Side-chain replacements in a minibinder against a DUF4440 domain-containing protein

The target was a DUF4440 domain-containing protein from Lactobacillaceae, with the sequence: MTVKINEERAVARVVHQQVQGMLEKNLELLDQVIAPNAKLVHITGTVQSKAEWLQQIRLGRMHYFSSHEVLFQVVVKGKQAQVVMRNELDARIYGFRNTWPLQSKVELVKGPHGWQIIASHASMY

The starting design was a minibinder of 92 residues: QSLDEMTTKELIVIIYAHMYEGYLKGDQKGGKKNLKRIERELEKQLSEDDLKTLYAVKDALKEKYGDAKLTPKEAEEARRKFIEEYLKKLNQ

Computed backbone of the complex, before any changes:
């Protein structure tokens, strides 16, 4: 098992922890895996700070029930990584419950405490 | 511009437009079922006049682009046009 495969697994674990945190409404876990200065693009196209993104979950405006992963691709280059994932996401978004076909392009950086998410771009596929 | 400044109705129509963009690209499994599901929710939430406007905009875009799978750029353009036309008619 190479160093690259170990880093790919570490990156994947962080992104899967983001999804887990969303499903469990685990704000502590989400706070751990998302970098303080992260920018997250909402499915409406709005660019959110980490605090704004977490607030949507805290207030229940974004409420996630389950996720079916249909694509998960990891690329690691040194201390940078990108994940492209596609999920069939059962969620209630601003009062509307649906199975949302969500693609996320996630960017990560490895810092002294491990991999953290620095950017995410949500869109429909 | 901020999510807190938008009404719930504005947000869900914008989300619908993004979902319609995904459907037009043809990458999603069950895309037609997903659209029907959200359309049923819109029917519960929007007024009769807002629904007429929404579907009139959708029908105009469908006529323009036909049934063909759109490129990502074409689908993004269709989504933007959808939002523009819907909001324009809402403010009349």
């Amino acid at each position: 098992m190479t160093v690259k495969i170990n880093e790919e697994r570490a990156v994947a674990r962080v992104v899967h922890q983001q999804v887990q945190g969303m499903l469990e409404k685990n704000l502590e876990l989400l706070d751990q895996v998302i970098a303080p200065n992260a920018k997250l693009v909402h499915i409406t196209g709005t660019v959110q700070s980490k605090a704004e993104w977490l607030q949507q979950i805290r207030l229940g405006r974004m409420h996630y029930f389950s996720s079916h992963e249909v694509l998960f691709q990891v690329v690691v280059k040194g201390k940078q990584a990108q994940v492209v994932m596609r999920n069939e996401l059962d969620a209630r978004i601003y009062g509307f419950r649906n199975t949302w076909p969500l693609q996320s392009k996630v960017e990560l950086v490895k810092g002294p405490h491990g991999w953290q998410i620095i950017a995410s771009h949500a869109s429909m596929y | 511009q901020s999510l807190d400044e938008m009404t719930t109705k504005e947000l869900i129509v914008i989300i619908y437009a993004h979902m319609y963009e995904g459907y037009l690209k043809g990458d999603q499994k069950g895309g037609k079922k997903n659209l029907k599901r959200i359309e049923r929710e819109l029917e519960k939430q929007l007024s009769e006049d807002d629904l007429k406007t929404l579907y009139a905009v959708k029908d105009a875009l469908k006529e323009k682009y036909g049934d063909a799978k759109l490129t990502p750029k074409e689908a993004e353009e269709a989504r933007r046009k959808f939002i523009e036309e819907y909001l324009k008619k809402l403010n009349q």

The site on the target consisted of strands and adjoining loops. In the starting complex, the binder's first helix laid Leu11, Ile12, Ile15 and Met19 across a largely nonpolar target surface of Ile43, Tyr94, Phe96, Trp100, Pro101 and Met124, while its His18 formed a hydrogen bond to the backbone of target Ile43. The second helix met target Phe96, Asn98, Trp100, Pro101 and Tyr125. Near the binder's amino terminus, Leu3 rested against target His42, Thr44, Thr46 and Gln56, and Asp4 formed a salt bridge with target Arg61.

All structures and outcomes described here were computed, with prediction rather than experiment deciding each comparison. Each mutant was compared with the parent sequence, meaning the best design up to that point, and every replacement was in the binder.

After p.Glu41Asn and p.Leu42Gln, both in the second helix, predicted affinity for the target improved. Binder Glu41 had lain against target Phe96, whereas Asn41 formed a hydrogen bond to target Asn98. Binder Leu42 had made no consistent contact, but Gln42 rested on Phe96 and bonded to the backbone of target Arg97. Binder Leu11 also shifted from target Tyr94 to Phe96. Glutamine can cover a ring with its methylene groups while its amide reaches a backbone, which may have helped, although this mutant did not separate the two replacements. Both were carried forward.

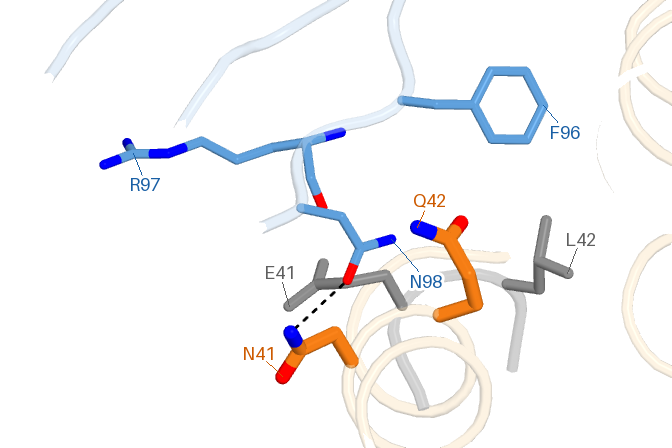
The p.Glu41Asn and p.Leu42Gln replacements, with the old binder laid onto the new pose, old side chains in gray, new ones in orange, and target Phe96, Arg97 and Asn98 in blue. Here and below, any dashes link polar atoms that lie close in one sampled model; some don't hold up in repeat predictions, and the text doesn't count them.

The next mutant carried p.Gly22Trp in the first helix. Relative to the parent sequence, its modelled affinity was lowered. Binder Gly22 had only grazed target Met124 and Tyr125; the tryptophan lay against Tyr125 and formed a hydrogen bond to its backbone. Elsewhere, binder Asp4 lost its packing against target Arg61, and binder Asn41 switched its bond from target Asn98 to the backbone of Arg97. The large indole may have fitted only at some cost to the rest of the interface, and it was not kept.

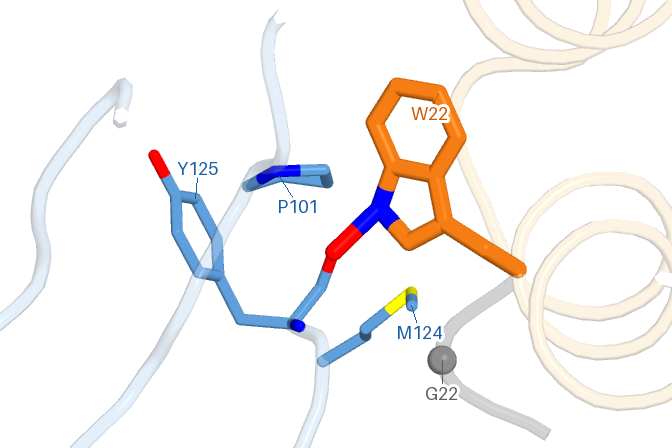
The p.Gly22Trp replacement beside target Pro101, Met124 and Tyr125.

For p.Ile12Phe with p.Asn41Tyr, the computed effect on binding was strongly unfavorable. In the first helix, Phe12 touched target Phe96 as the isoleucine had. In the second, Tyr41 leaned on target Asn98 without the hydrogen bond that asparagine had made. These modest contact changes did not explain so large a decline, though two added rings may have crowded the interface. The parent sequence was retained.

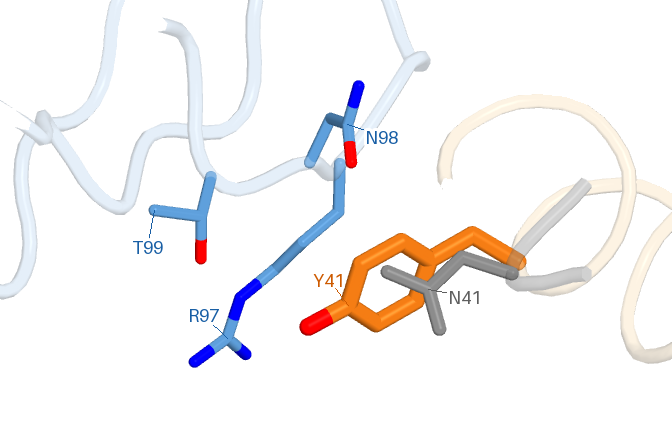
The p.Asn41Tyr replacement with target Arg97, Asn98 and Thr99.

The replacement p.Gly22Ala gave a large predicted improvement. Where glycine had scarcely reached the target, the alanine methyl group settled against target Tyr125, although binder His18 lost its packing against target Ile43. Alanine also favors a helix more than glycine does, so it probably steadied the first helix while filling a space too small to suit tryptophan. Ala22 became part of the parent sequence.

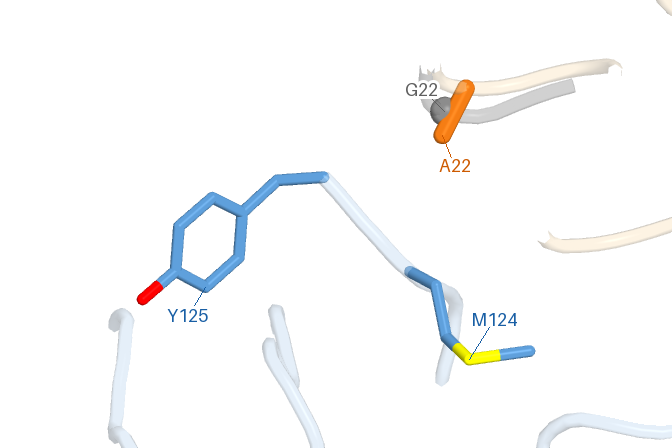
The p.Gly22Ala replacement beside target Met124 and Tyr125.

After p.Ile15Phe and p.Ile38Ser, predicted affinity was greatly reduced. These two isoleucines, one from each helix, had both rested on target Trp100. Binder Phe15 kept target Phe96 and Trp100 and reached further to Ile43 and Thr44, while binder Ser38 gave up its packing against target Asn98 and Trp100 for a hydrogen bond to Asn98. Excess bulk at position 15, lost nonpolar surface at 38, or both could have been responsible. Neither replacement was kept.

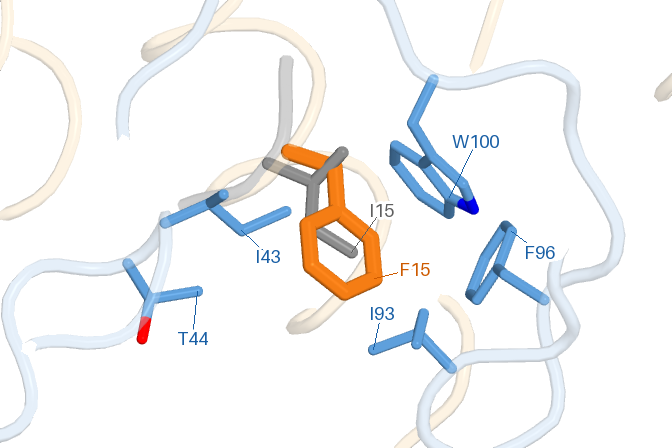
The p.Ile15Phe replacement among target Ile43, Thr44, Ile93, Phe96 and Trp100.

Another mutant combined p.Ile15Asp and p.Met19Ile in the first helix. Its modelled affinity fell far below that of the parent sequence, and it could not be placed reliably on the target. In the parent, which was retained, Ile15 covered target Phe96 and Trp100, and Met19 reached target Pro101 and Met124. Burying a carboxylate among aromatic rings is costly, and isoleucine lacks the reach of methionine, but without a dependable structure these explanations remained conjecture.

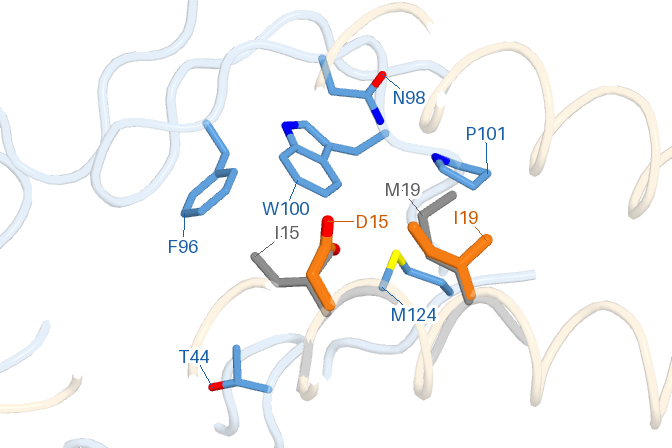
The p.Ile15Asp and p.Met19Ile mutant laid onto the earlier design's pose, with target Thr44, Phe96, Asn98, Trp100, Pro101 and Met124.

For p.Ile14Lys with p.Ile38Ala, the computed effect on binding was unfavorable. Binder Lys14 preserved the first helix's contact with target Thr44, presumably through its aliphatic stem. Binder Ala38, however, no longer reached target Trp100 and only brushed Asn98, and binder Met19 lost target Pro101. A gap left by the shorter side chain at 38 was a plausible cause, though a cost from the lysine could not be excluded. The pair was set aside.

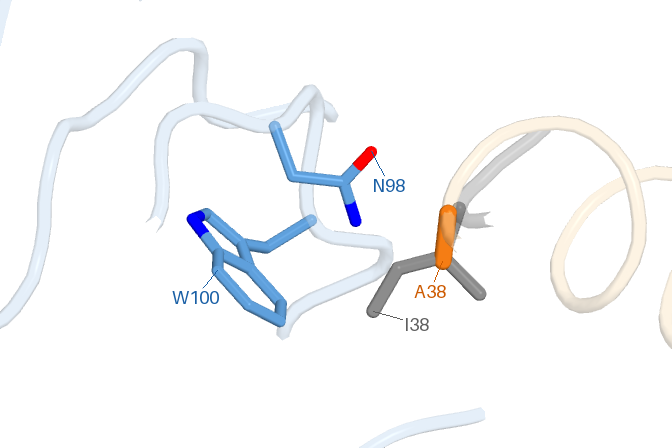
The p.Ile38Ala replacement with target Asn98 and Trp100.

The replacement p.Leu11Pro gave a severe predicted impairment. Binder Leu11 had rested against target Phe96, and the mutant yielded no trustworthy bound arrangement. Proline lacks the amide hydrogen needed for helical hydrogen bonding, so it probably distorted the first helix as well as removing the leucine contact. Leucine was retained.

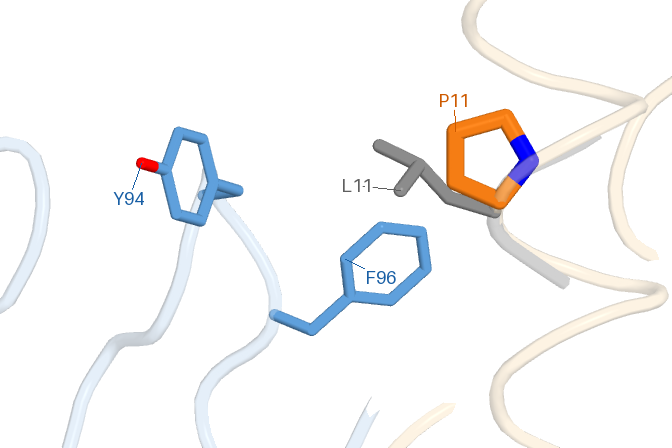
The p.Leu11Pro mutant laid onto the earlier design's pose, with target Tyr94 and Phe96.

After p.Asn34Trp and p.Gln45Ser in the second helix, predicted affinity dropped sharply. Binder Asn34 had touched target Pro101, and the tryptophan spread over Glu88 and Thr99 of the target as well. Binder Gln45 had lain along target Arg97 and bonded to its backbone, whereas serine made no lasting contact. Binder Met19 also lost Pro101, perhaps displaced by the indole. The decline could not be assigned to either replacement alone, and both were discarded.

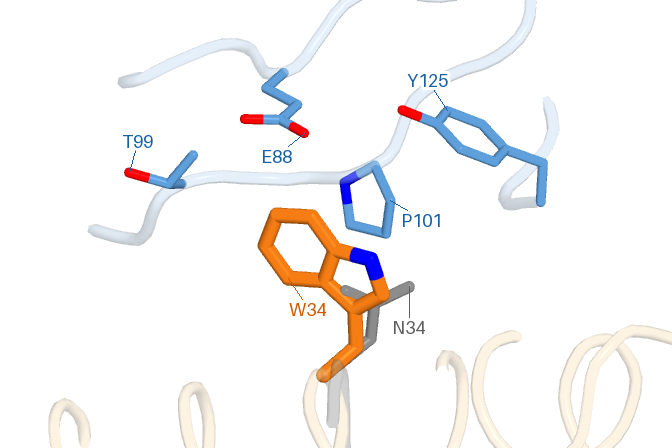
The p.Asn34Trp replacement with target Glu88, Thr99, Pro101 and Tyr125.

The following mutant carried p.His18Leu and p.Met19Phe. Its modelled affinity was lower than that of the parent sequence. Binder Leu18 touched target Ile43 but could not reproduce the histidine's hydrogen bond to that residue's backbone. Nearby, binder Leu3 lost target His42 and Thr46, and binder Ile14 lost target Thr44. Binder Phe19 kept the methionine's partners and added target Trp100. The pattern suggested that His18 helped seat this side of the binder, although the phenylalanine might also have carried a cost. Neither was adopted.

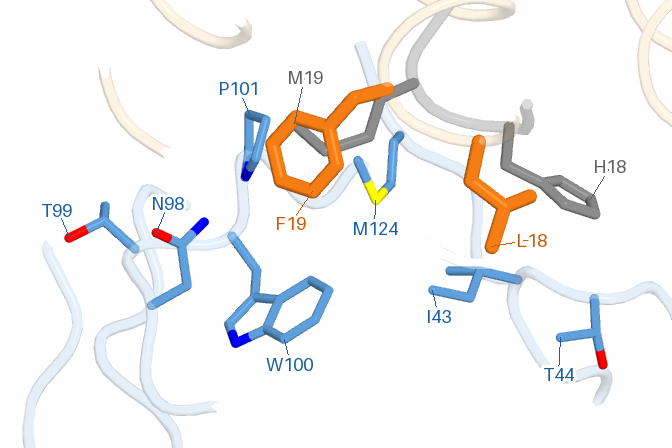
The p.His18Leu and p.Met19Phe replacements with target residues including Ile43, Thr44, Trp100, Pro101 and Met124.

For p.Ile12Arg with p.His18Gln, the computed effect on binding was highly unfavorable. Binder Gln18 kept the bond to the backbone of target Ile43 but lost the packing against Thr44. Binder Arg12 still touched target Phe96, yet binder Leu11 and Ile15 both lost that ring, and binder Gln42 lost its bond to target Arg97. A long, charged side chain may have disturbed the nonpolar cluster, and glutamine may have replaced histidine only in part. The parent sequence stood.

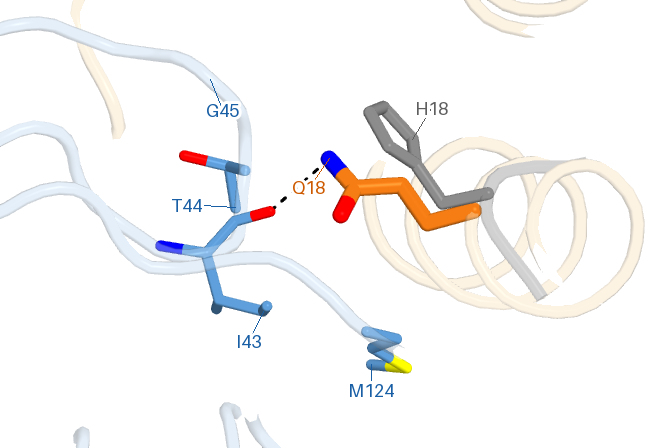
The p.His18Gln replacement with target Ile43, Thr44, Gly45 and Met124.

The pair p.His18Asp and p.Met19Phe gave a large predicted impairment. Binder Phe19 again met target Trp100, Pro101 and Met124, but binder Asp18 made only glancing contacts, and the bond to the backbone of target Ile43 disappeared. Because the earlier Leu18 mutant shared Phe19 and fared less badly, aspartate appeared the poorer residue at 18, probably because it offered little packing and brought an unpaired charge. This pair was also left behind.

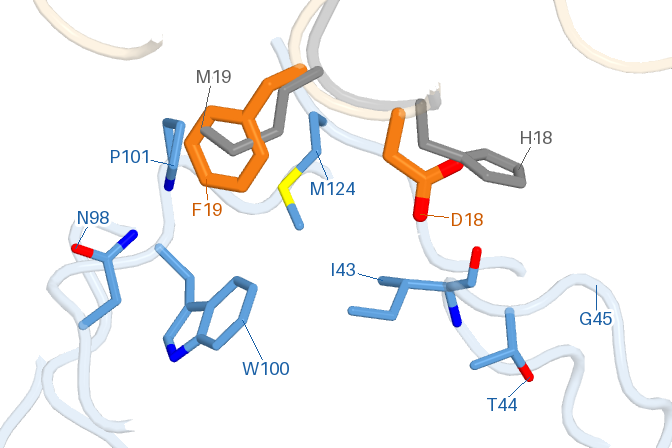
The p.His18Asp and p.Met19Phe replacements with target residues including Ile43, Thr44, Trp100, Pro101 and Met124.

After p.Gln45Asp, predicted affinity was essentially unchanged. The shorter aspartate hardly reached target Arg97 and lost the glutamine's hydrogen bond to its backbone, with no salt bridge formed in exchange. That contact therefore seemed dispensable, which pointed toward Trp34 as the greater burden in the earlier mutant with Ser45, although serine was never tested alone. Gln45 was retained.

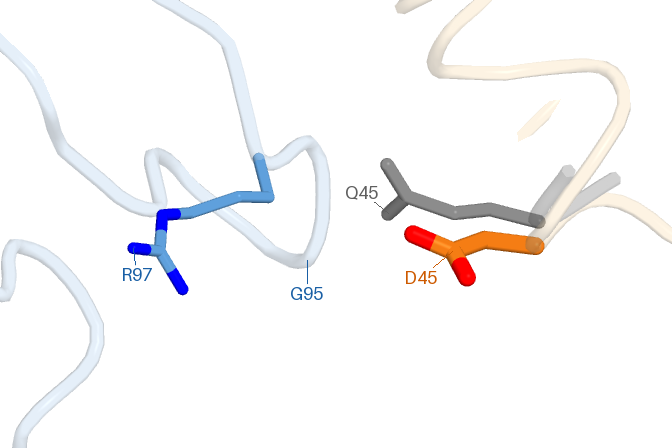
The p.Gln45Asp replacement beside target Gly95 and Arg97.

A further mutant combined p.Ile12Thr and p.Ile38Phe. Relative to the parent sequence, its modelled affinity was raised. Binder Thr12 largely withdrew from target Phe96, while binder Phe38 kept target Asn98 and Trp100 and extended to Phe96. Leu46, in the binder loop after the second helix, also came to rest on that ring. An aromatic side chain spanning Phe96 and Trp100 was a plausible source of the gain, consistent with the declines in mutants bearing serine or alanine at 38, but the threonine's share was not isolated. Both replacements entered the parent sequence.

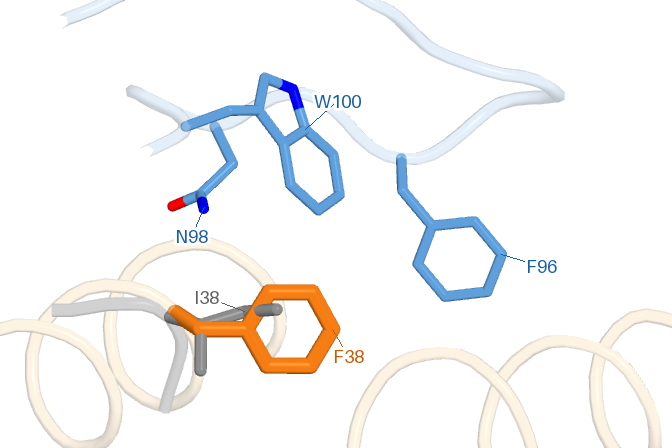
The p.Ile38Phe replacement with target Phe96, Asn98 and Trp100.

For p.Asp4Glu with p.Leu46Glu, both in loops, the computed effect on binding was about neutral. Binder Glu4 stayed against target Arg61 without the aspartate's salt bridge, and binder Glu46 merely skimmed target Gly95 and Phe96, where leucine had rested on the ring. Both lost interactions were probably peripheral. The parent sequence was kept.

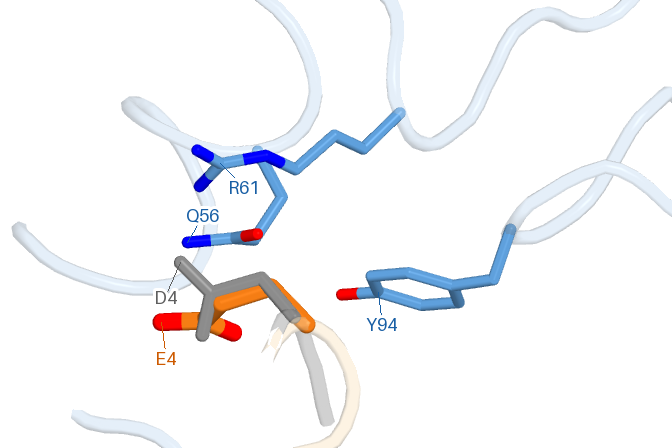
The p.Asp4Glu replacement with target Gln56, Arg61 and Tyr94.

The replacement p.Asp4Met made no appreciable predicted difference. Methionine lay against target Arg61 but had no charge with which to pair. This single change indicated that the salt bridge added little net benefit, as is common for ion pairs that compete with water. Asp4 remained.

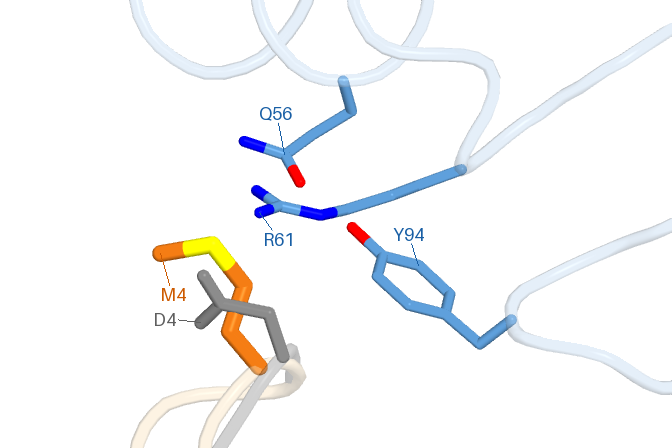
The p.Asp4Met replacement with target Gln56, Arg61 and Tyr94.

After p.Ile14Gln, predicted affinity stayed about the same. Glutamine touched target Thr44, as isoleucine and lysine had, so this contact apparently did not require a nonpolar residue. Such tolerance made Ala38 the likelier cause of the earlier decline alongside Lys14. The replacement was not carried forward.

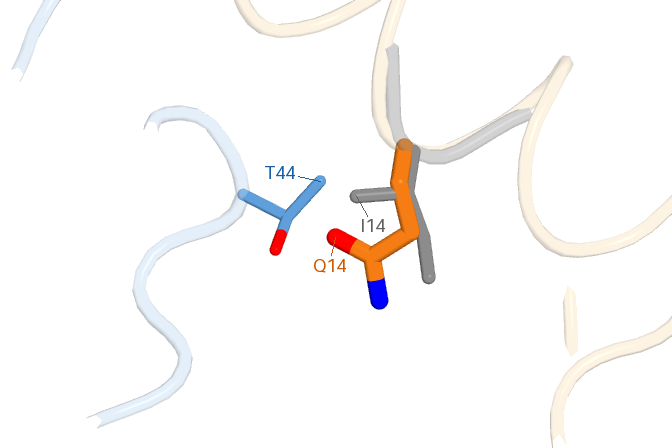
The p.Ile14Gln replacement beside target Thr44.

The mutant p.Asn41Glu restored the starting residue at position 41. Its modelled affinity was neither clearly raised nor lowered. Glutamate lost the hydrogen bond to target Asn98 and only brushed that residue and Arg97. The bond thus seemed to matter little, suggesting that binder Gln42 had supplied most of the first mutant's gain, though the surrounding sequence had since changed. Asn41 was retained.

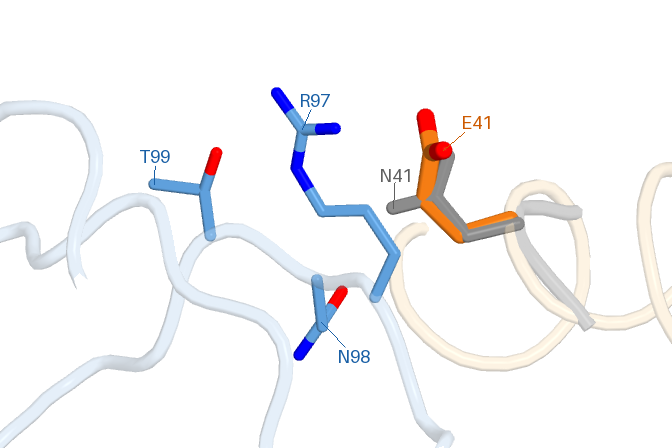
The p.Asn41Glu replacement with target Arg97, Asn98 and Thr99.

The best design overall carried p.Ile12Thr, p.Gly22Ala, p.Ile38Phe, p.Glu41Asn and p.Leu42Gln. It ranked far above the starting design in predicted binding, and its interface was modelled with confidence. Its sequence was: QSLDEMTTKELTVIIYAHMYEAYLKGDQKGGKKNLKRFERNQEKQLSEDDLKTLYAVKDALKEKYGDAKLTPKEAEEARRKFIEEYLKKLNQ

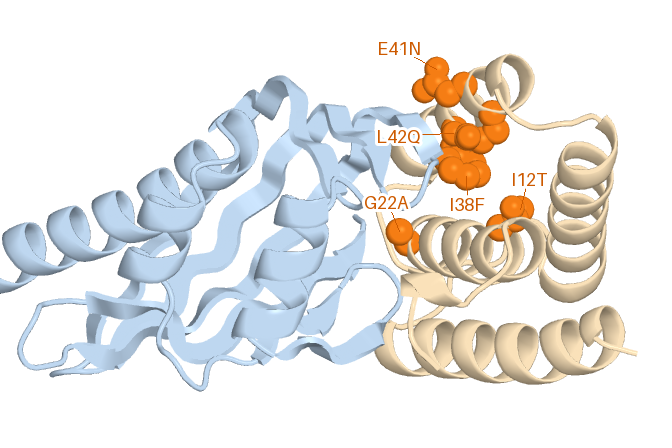
The whole final complex, with the target in pale blue, the binder in pale orange, and side chains that differ from the start as orange spheres.

Taken together, the predictions favored a binder whose two helices covered target Phe96, Trp100, Pro101 and Met124 with well-fitted nonpolar side chains: leucine at binder position 11, isoleucine at 15, methionine at 19 and a large residue such as phenylalanine at 38. They favored a small alanine at 22 against target Tyr125, the clearest gain from a single replacement. The preferred polar residues combined packing with a hydrogen bond to the target backbone, as binder His18 did at target Ile43 and Thr44, and binder Gln42 at target Phe96 and Arg97. Binder positions 4, 14, 41, 45 and 46 each accepted at least one alternative with little effect.

The predictions disfavored proline at binder position 11, tryptophan at 22 and aspartate at 18. With less certainty, because the replacements came in pairs, they also disfavored other departures from histidine at 18, small residues at 38, charge or added bulk at 12 and 15, and large rings at 34 and 41. A bigger side chain often touched more of the target in a mutant that nonetheless ranked lower, so predicted binding appeared to depend on matching each side chain to the space available.